# Side-chain replacements in a nanobody designed against a WGR domain

The target, a WGR domain-containing protein from Chromatiaceae (possibly one domain of it): MYSWIQTEKSLYYQAHLIKDLFGDWTLVSSWGSIDARRGRVRTTGVSSYEAGLERIKAIDRRRRQHGYQCVQGLSTSPTGEKRR

The starting nanobody, numbered sequentially along the chain: QVQLQESGGGLVMTGGSLRLSCAVSGRSLDELNMAWFRQAPGKEREFVSGMLPGSDFSYSADSVKDRFTISRDKTKNTVYLQMNSLKPEDTAVYYCAASPSQFITALRRPEEYDYWGQGTQVTVSS

Computed backbone of the complex, before any changes:
């Protein structure tokens, strides 16, 4: 699970890269207000795990351009936090 | 299986503080969305505060956001709820809950949680 937060606006964006029982990769995304009871959800097929990771990196670049910070996944300082 | 054990509830005066604890066994806190819920007599269980797995990010209901703080201790595999400036309307049974993977807005709903503690009573007197 990858999570981005826009603190000033209280907004979230989350993405989950899932492999189904048939070996097909899907990217499940959700976004909205942190304070809302529901957010929007989108499911998108991706051709491979690597294509899914490229989509995640593109999401990260775009979310950072809009004032989001990654709080879970790629930007959680994997060398420092994973080893503890 | 995941097991949750709350402690730290009790009777406190208005304006006082309590710290609730939730000891987690069977799985690491780094794998779980952790949340606190509460239920007052005759009311539905409501979201209080939550924390994402493997992250210091936390979120709280508006009614408690300036007074309650969720935190964790990874070495003890324990989640805390620090409750300050307590009011009589905070009187409830407080529950610790855990879910493996969910989006943030789903985690405000009690039906989205797989594991629950037994609850601990908090009573705030005038």
């Amino acid at each position: 699970m990858y999570s981005w937060i826009q603190t000033e606006k209280s907004l979230y964006y989350q993405a989950h890269l899932i492999k189904d029982l048939f070996g097909d990769w899907t990217l499940v995304s959700s976004w909205g207000s942190i304070d809302a009871r529901r957010g929007r959800v989108r499911t998108t097929g991706v051709s491979s795990y690597e294509a899914g990771l490229e989509r995640i990196k593109a999401i990260d670049r775009r979310r950072r351009q809009h004032g989001y910070q990654c709080v879970q996944g790629l930007s959680t300082s994997p060398t420092g936090e994973k080893r503890r | 299986q995941v097991q949750l054990q709350e402690s730290g509830g009790g009777l406190v005066m208005t304006g006082g503080s309590l710290r609730l604890s939730c000891a987690v066994s069977g799985r690491s806190l780094d794998e779980l969305n952790m949340a606190w819920f509460r239920q007052a007599p005759g009311k539905e269980r409501e979201f209080v505060s939550g924390m994402l797995p493997g992250s210091d990010f936390s979120y709280s209901a508006d009614s408690v956001k300036d007074r309650f703080t969720i935190s964790r201790d990874k070495t003890k595999n324990t989640v805390y709820l620090q409750m300050n400036s307590l009011k009589p309307e905070d009187t409830a049974v407080y529950y610790c809950a855990a879910s493996p993977s969910q989006f943030i807005t789903a985690l405000r709903r009690p039906e989205e949680y797989d594991y629950w503690g037994q609850g601990t009573q908090v009573t705030v007197s005038s």

All structures and binding effects described here come from computation, not from measurement.

## Candidate 1

The first template, the design on which replacements are made, is the starting nanobody. Ser55→Lys replaces a CDR2 serine that hydrogen-bonds to the backbone of target Val71.

Predicted binding is greatly reduced, and no reliable pose emerges. A long, charged side chain probably fits poorly so close to the target's backbone. The template keeps serine.

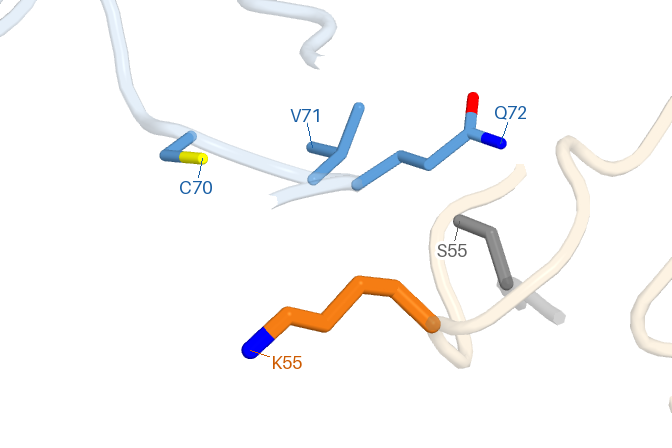
Ser55→Lys near target Cys70, Val71 and Gln72, with the old side chain gray, the new one orange and target residues blue. In every panel, a dashed line is a polar contact in that particular model; a bond that most other predictions lack is treated as absent in the text.

## Candidate 2

Leu32→Tyr alters a CDR1 residue with no steady target contact. Phe103→Leu shrinks a CDR3 side chain that lies against target Met1, Gln14, Val28, Ser29 and Ser30.

The pair is predicted to bind better and becomes the template. Tyr32 stays off the target, and Leu103 only grazes Met1 and Gln14. Binder Gln102, however, now packs on Met1 and forms a backbone hydrogen bond with Gln14. Binder Arg108 trades its salt bridge with target Asp35 for a bond to the Ala36 backbone, and some like-charge pairings disappear. CDR3 may be settling more comfortably, though neither replacement can be credited alone.

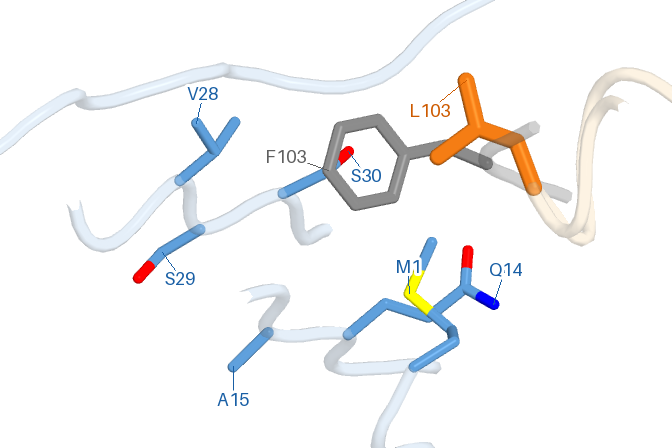
Phe103→Leu near target Met1, Gln14 and Val28 to Ser30.

## Candidate 3

Leu103→Val shortens that lightly touching side chain. Arg108→Gly removes a CDR3 arginine that rests on target Asp35 and hydrogen-bonds to the backbone of Ile34, Asp35 and Ala36.

Predicted binding falls sharply, leaving no dependable pose, and both are discarded. Glycine cannot reproduce the arginine's hold on this target loop, a plausible cause, although valine may contribute.

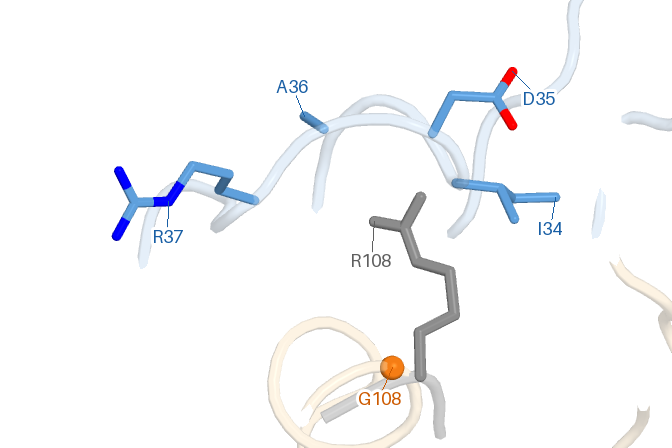
Arg108→Gly, overlaid on the template's pose, near target Ile34 to Arg37.

## Candidate 4

Tyr59→Gln replaces a CDR2 ring that packs on target Ile34 and hydrogen-bonds to Asp35. Gln102→Ser shortens the CDR3 residue that touches target Met1 and bonds to Gln14 and Gln72.

This candidate is predicted to bind worse, so the template stands. Gln59 still meets Ile34 but loses the Asp35 bond, and Ser102 keeps its contacts except the bond to Gln72. Binder Arg108 also releases the Ile34 and Ala36 backbone. The thinner hydrogen-bond network probably accounts for the decline.

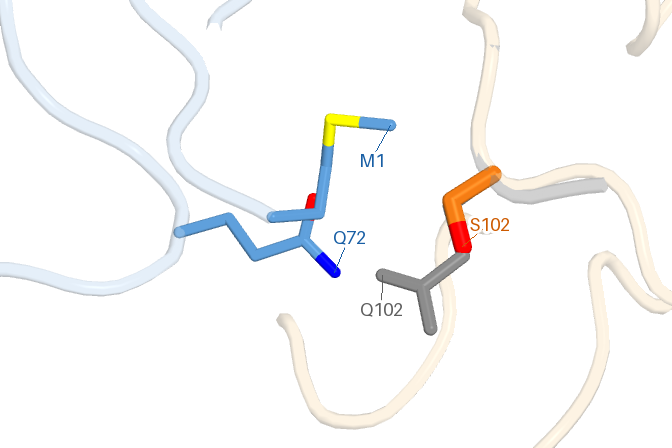
Gln102→Ser near target Met1 and Gln72.

## Candidate 5

Phe57→Lys replaces the CDR2 ring lying on target Ile5 and Val71. Leu103→Phe restores the original residue where leucine brushes target Met1 and Gln14.

Predicted binding is much reduced, with no trustworthy pose, and neither is kept. Because the starting design accommodates Phe103, suspicion falls mainly on Lys57, which brings a charge to a nonpolar patch.

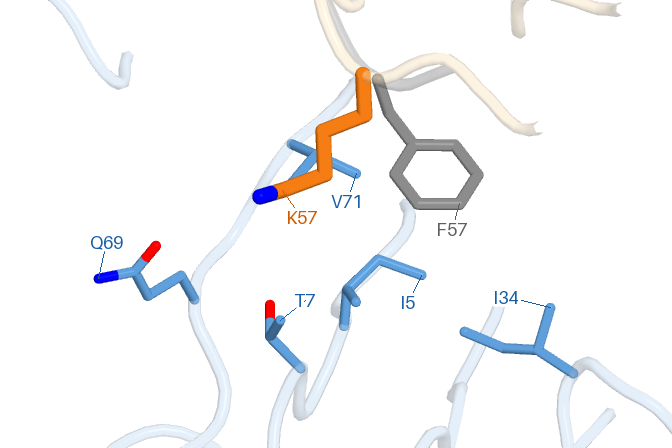
Phe57→Lys, overlaid on the template's pose, near target Ile5, Ile34 and Val71.

## Candidate 6

Leu52→Lys changes a CDR2 residue in light contact with target Ser3, Gln14, Val71 and Gln72. Arg108→Lys changes the arginine bonded to the target backbone from Ile34 to Ala36.

The result is predicted to bind far worse, has no convincing pose and is dropped. Lysine keeps arginine's charge but lacks its broad, hydrogen-bonding guanidinium group. A partly buried charge at position 52 could be equally responsible.

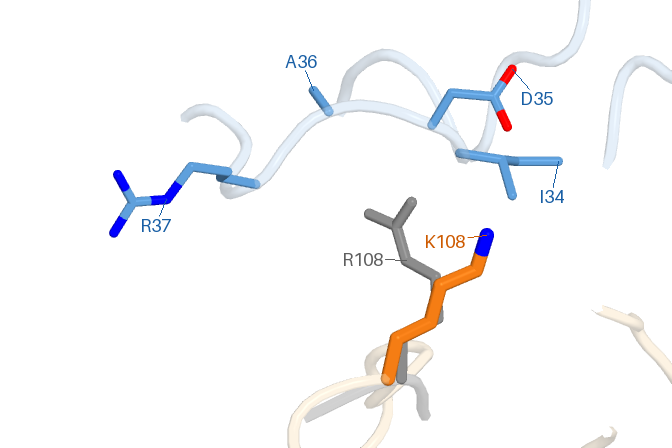
Arg108→Lys, overlaid on the template's pose, near target Ile34 to Arg37.

## Candidate 7

Phe57→Trp enlarges the CDR2 ring that packs on target Ile5 and Val71.

Predicted binding is improved, and Trp57 joins the template. Its partners remain the same, so the broader indole ring probably covers this hydrophobic patch more completely. As the only replacement, it can take the credit.

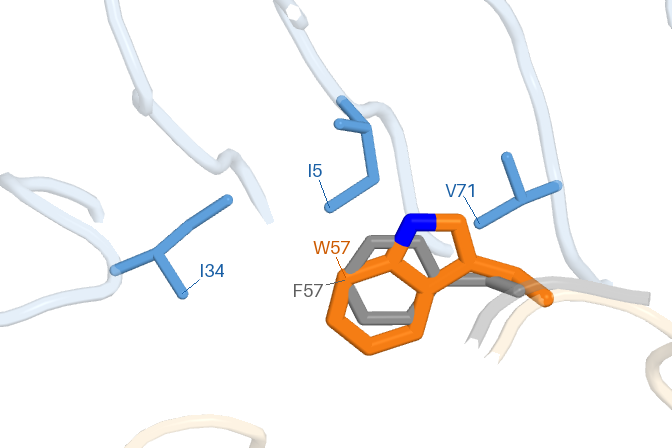
Phe57→Trp near target Ile5, Ile34 and Val71.

## Candidate 8

Thr105→Val exchanges a hydroxyl for a methyl group in a CDR3 residue that packs on target Tyr12 and Arg38. Glu112→Leu removes a CDR3 charge with no steady target contact.

Together they are predicted to bind better, and both enter the template. Val105 rests on Arg38, Leu112 stays off the target, and binder Leu52 now packs on target Gln72. Valine may suit the nonpolar stem of the arginine, but the two effects cannot be separated.

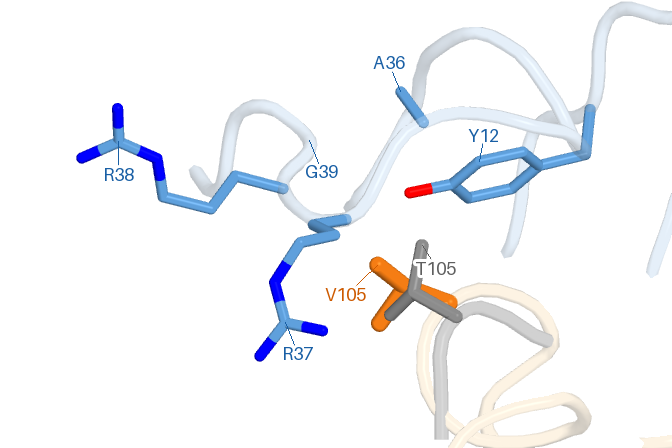
Thr105→Val near target Tyr12 and Ala36 to Gly39.

## Candidate 9

Leu52→Val shortens the CDR2 side chain resting on target Gln72. Trp57→Tyr narrows the ring that, in the current template, covers target Ile5, Ile34 and Val71.

A large reduction in predicted binding follows, and the pose becomes uncertain. Both replacements withdraw nonpolar surface, and tyrosine adds a hydroxyl near hydrophobic residues; either could loosen CDR2. The template retains Leu52 and Trp57.

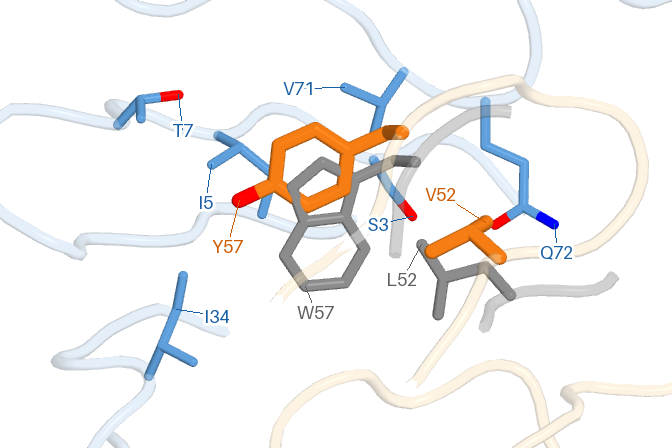
Trp57→Tyr and Leu52→Val near target Ser3, Ile5, Ile34, Val71 and Gln72.

## Candidate 10

Ile104→Asn makes a CDR3 side chain polar. The isoleucine packs on target Tyr12, Gln14 and Ile34 and forms a backbone hydrogen bond with Gln14.

This single replacement is predicted to bind far worse, without a credible pose, and is rejected. Asparagine is similar in size, so the site probably needs hydrophobic character: an amide is costly to bury against an aromatic ring and an isoleucine.

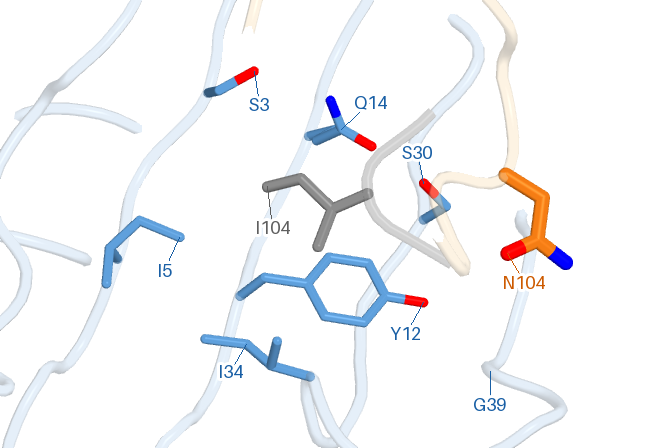
Ile104→Asn, overlaid on the template's pose, near target Ile5, Tyr12, Gln14 and Ile34.

## Candidate 11

Ser55→Val removes the CDR2 hydroxyl that bonds to the backbone of target Val71.

Predicted binding is essentially unchanged, and serine stays. Val55 packs on target Gln72, while binder Leu52 loses that contact. Binder Arg108 gains a salt bridge with target Asp35 and gives up its bond to Ile34. The serine's hydrogen bond appears dispensable if its substitute is compact.

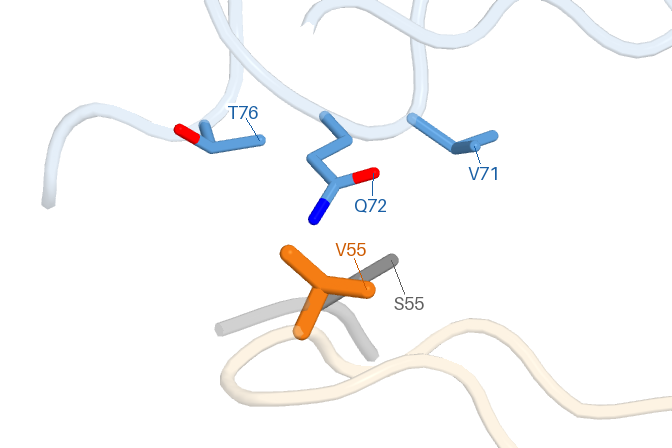
Ser55→Val near target Val71, Gln72 and Thr76.

## Candidate 12

Leu103→Ser replaces a CDR3 residue that skims target Met1, Gln14 and Ser30. Arg108→Asp reverses the charge of the residue lying on target Asp35 and bonding to the backbone there and at Ile34.

Predicted binding is severely reduced, no pose is well supported, and the template stands. Repulsion between Asp108 and target Asp35 is a likely cause, although Ser103 is not tested alone.

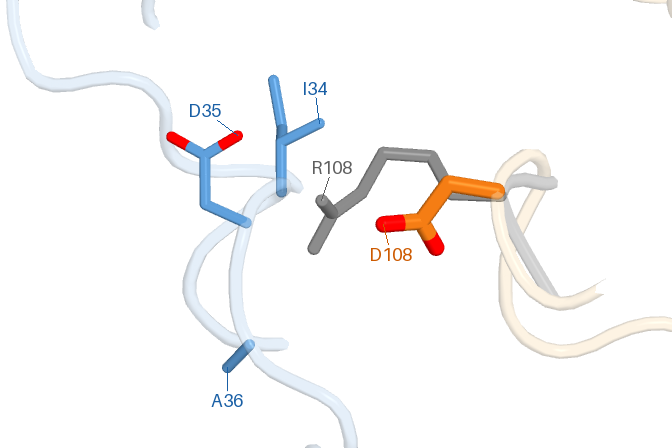
Arg108→Asp, overlaid on the template's pose, near target Ile34, Asp35 and Ala36.

## Candidate 13

Gln102→Lys and Ile104→Arg put positive charges into CDR3. The glutamine touches target Met1, the isoleucine packs on target Tyr12, Gln14 and Ile34, and both form backbone hydrogen bonds with Gln14.

The candidate is predicted to bind much worse and is set aside. The pose shifts: Lys102 has no steady contact, Arg104 only grazes Tyr12, Ala36 and Arg37, and binder Leu52 and Tyr59 lose their hold. New contacts from binder Val105 and Arg108 do not compensate. As with asparagine, the site around position 104 seems to exclude a polar group.

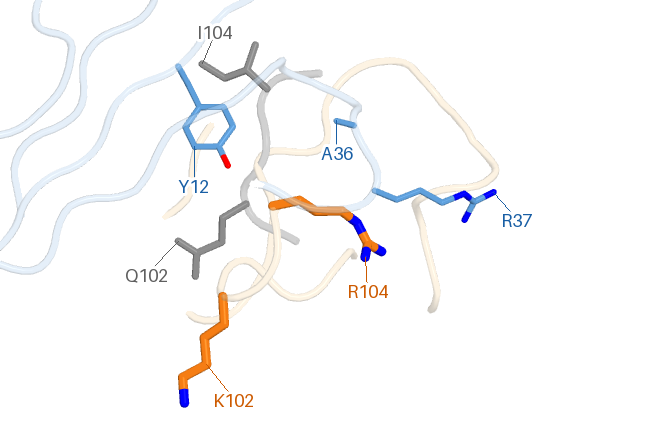
Ile104→Arg and Gln102→Lys near target Tyr12, Ala36 and Arg37, with the template overlaid on the candidate's pose.

## Candidate 14

Asn33→Met replaces a CDR1 residue that makes no steady contact with the target.

Predicted binding is improved, and Met33 is carried forward. Methionine makes no steady contact either. Binder Tyr59 now packs on target Asp35, and binder Arg108 exchanges its backbone bonds for a salt bridge with that aspartate. The effect is presumably indirect, perhaps through support of the binding loops.

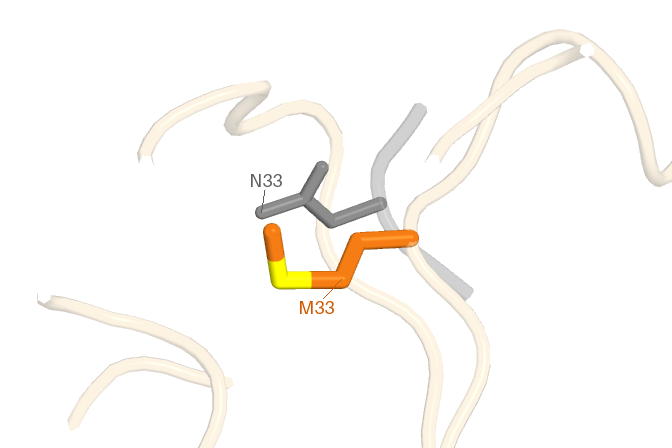
Asn33→Met, with no target residue close enough to be drawn.

## Candidate 15

Gln102→Asn shortens the CDR3 amide that packs on target Met1, makes a backbone bond with Gln14 and hydrogen-bonds to Gln72.

There is no appreciable change in predicted binding, so glutamine remains. Asn102 preserves all these contacts, which suggests that an amide of either length serves here.

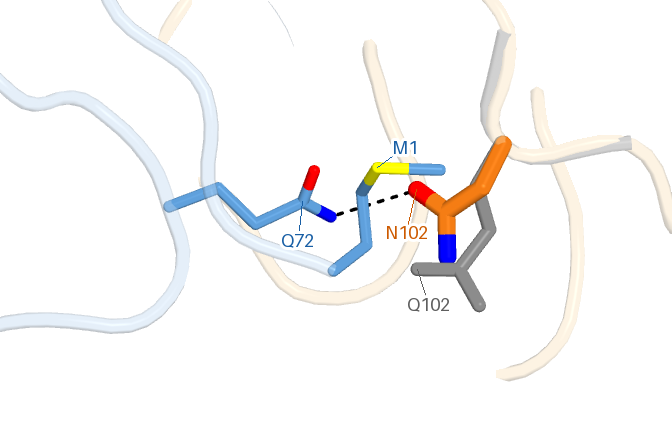
Gln102→Asn near target Met1 and Gln72.

## Candidate 16

Leu103→Ile moves the branch point of a side chain that brushes target Met1 and Gln14. Arg109→Gly removes a CDR3 arginine that lies against target Arg37 despite their like charges.

Predicted binding drops steeply, and neither is adopted. Ile103 only grazes Gln14, Gly109 has no steady contact, and binder Tyr59 stops packing on target Asp35, while binder Val105 and Arg108 gain contacts. These modest shifts do not explain so large a loss. Glycine's flexibility or isoleucine's branching may disturb the loop.

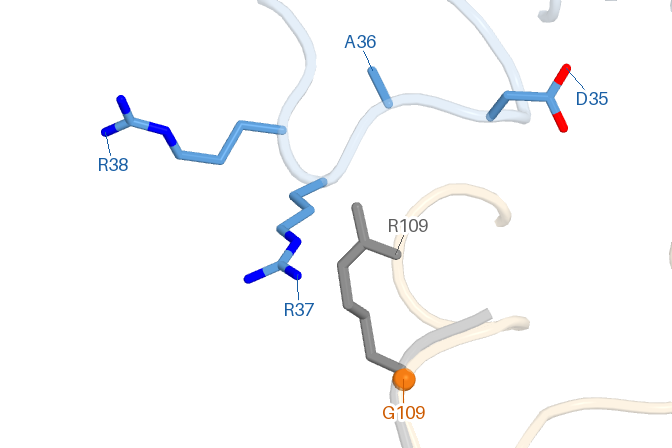
Arg109→Gly near target Asp35 to Arg38.

## Candidate 17

Ser55→Tyr puts an aromatic ring in place of the CDR2 serine bonded to the target Val71 backbone.

It is predicted to bind worse, and the template keeps serine. Tyr55 makes only glancing contact with Val71 and Gln72. Binder Pro53 loses its backbone bond to Gln72, and binder Arg109 slips off target Arg37. Taken with lysine and valine, this suggests limited room at position 55.

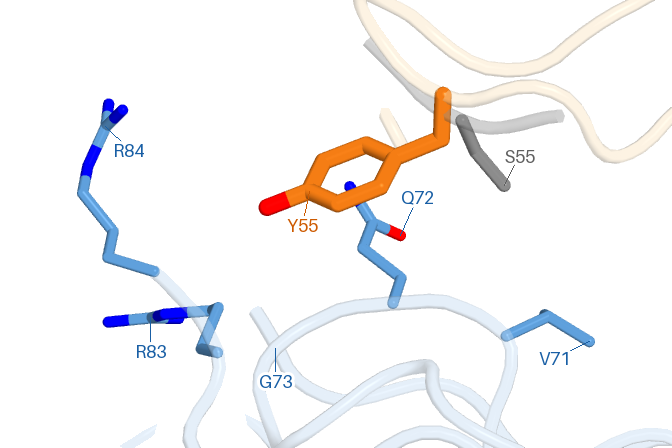
Ser55→Tyr near target Val71, Gln72, Gly73, Arg83 and Arg84.

## Candidate 18

Gly54→Asp adds an acidic side chain at a CDR2 position without steady target contact.

Predicted binding stays about level, and glycine is retained. Asp54 finds no partner on the target and probably faces solvent.

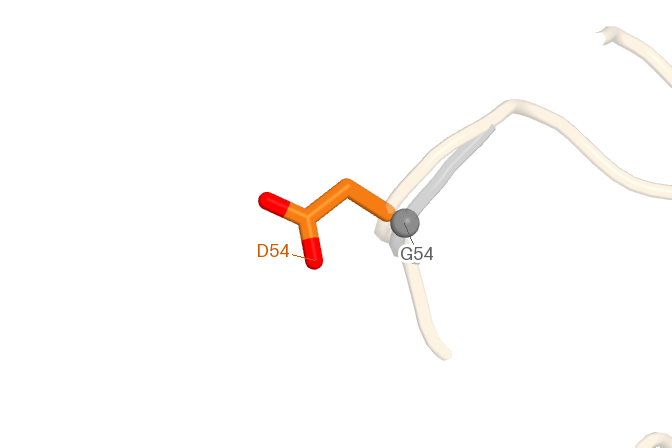
Gly54→Asp, with no target residue close enough to be drawn.

## Candidate 19

Arg109→Asn neutralizes the CDR3 residue that packs against the like-charged target Arg37.

Predicted binding is effectively unchanged, and the template stands. Asn109 has no steady contact, and binder Glu111 loses its salt bridge with Arg37. Relief of repulsion may offset these losses. Losing the arginine's contact is therefore unlikely by itself to explain candidate 16.

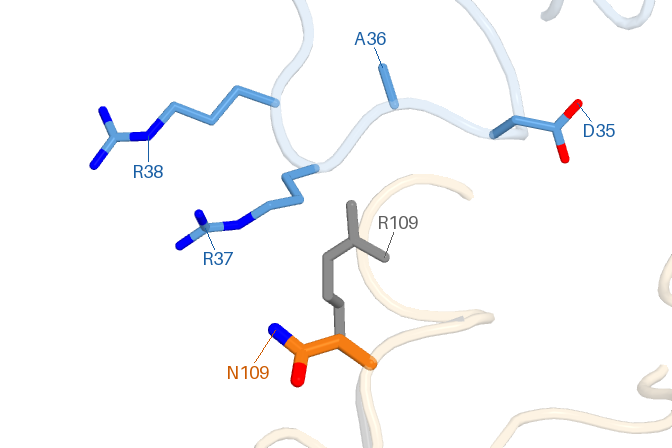
Arg109→Asn near target Asp35 to Arg38.

## The resulting design

Candidate 14 is the best overall. It carries Leu32→Tyr, Asn33→Met, Phe57→Trp, Phe103→Leu, Thr105→Val and Glu112→Leu, and is predicted to bind far better than the starting nanobody, with a confidently modelled interface.

Its sequence: QVQLQESGGGLVMTGGSLRLSCAVSGRSLDEYMMAWFRQAPGKEREFVSGMLPGSDWSYSADSVKDRFTISRDKTKNTVYLQMNSLKPEDTAVYYCAASPSQLIVALRRPELYDYWGQGTQVTVSS

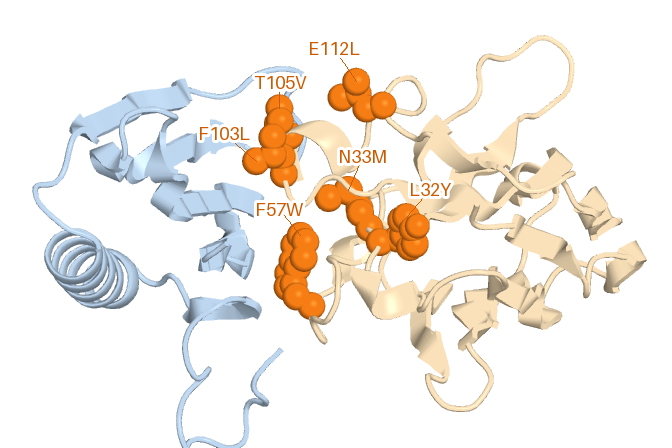
The final complex, with the target pale blue, the binder pale orange and side chains that differ from the start as orange spheres.

## What the target asks of a binder

The predictions favor hydrophobic anchors on the target's strands and neighboring Ile34. Binder position 57 does best with tryptophan over target Ile5, Ile34 and Val71, and position 104 with isoleucine against Tyr12, Gln14 and Ile34. Leu103 and Val105 accompany gains, though only in paired replacements.

Around these anchors, the models favor polar partners: Tyr59 and Arg108 for target Asp35, an amide at 102 for Gln72, and backbone bonds from binder Pro53 to Gln72 and from 102 and 104 to Gln14. Every candidate lacking Arg108 fares far worse, although each carries a second replacement. Away from the target, Met33 improves predicted binding, while Asp54 is tolerated, as is Asn109 near Arg37.

The predictions argue against polar or charged side chains at 104 and long or bulky ones at 55. Less certainly, because the evidence comes from pairs, they disfavor lysine at 52 or 57, an acid facing target Asp35, and glycine at 108 or 109.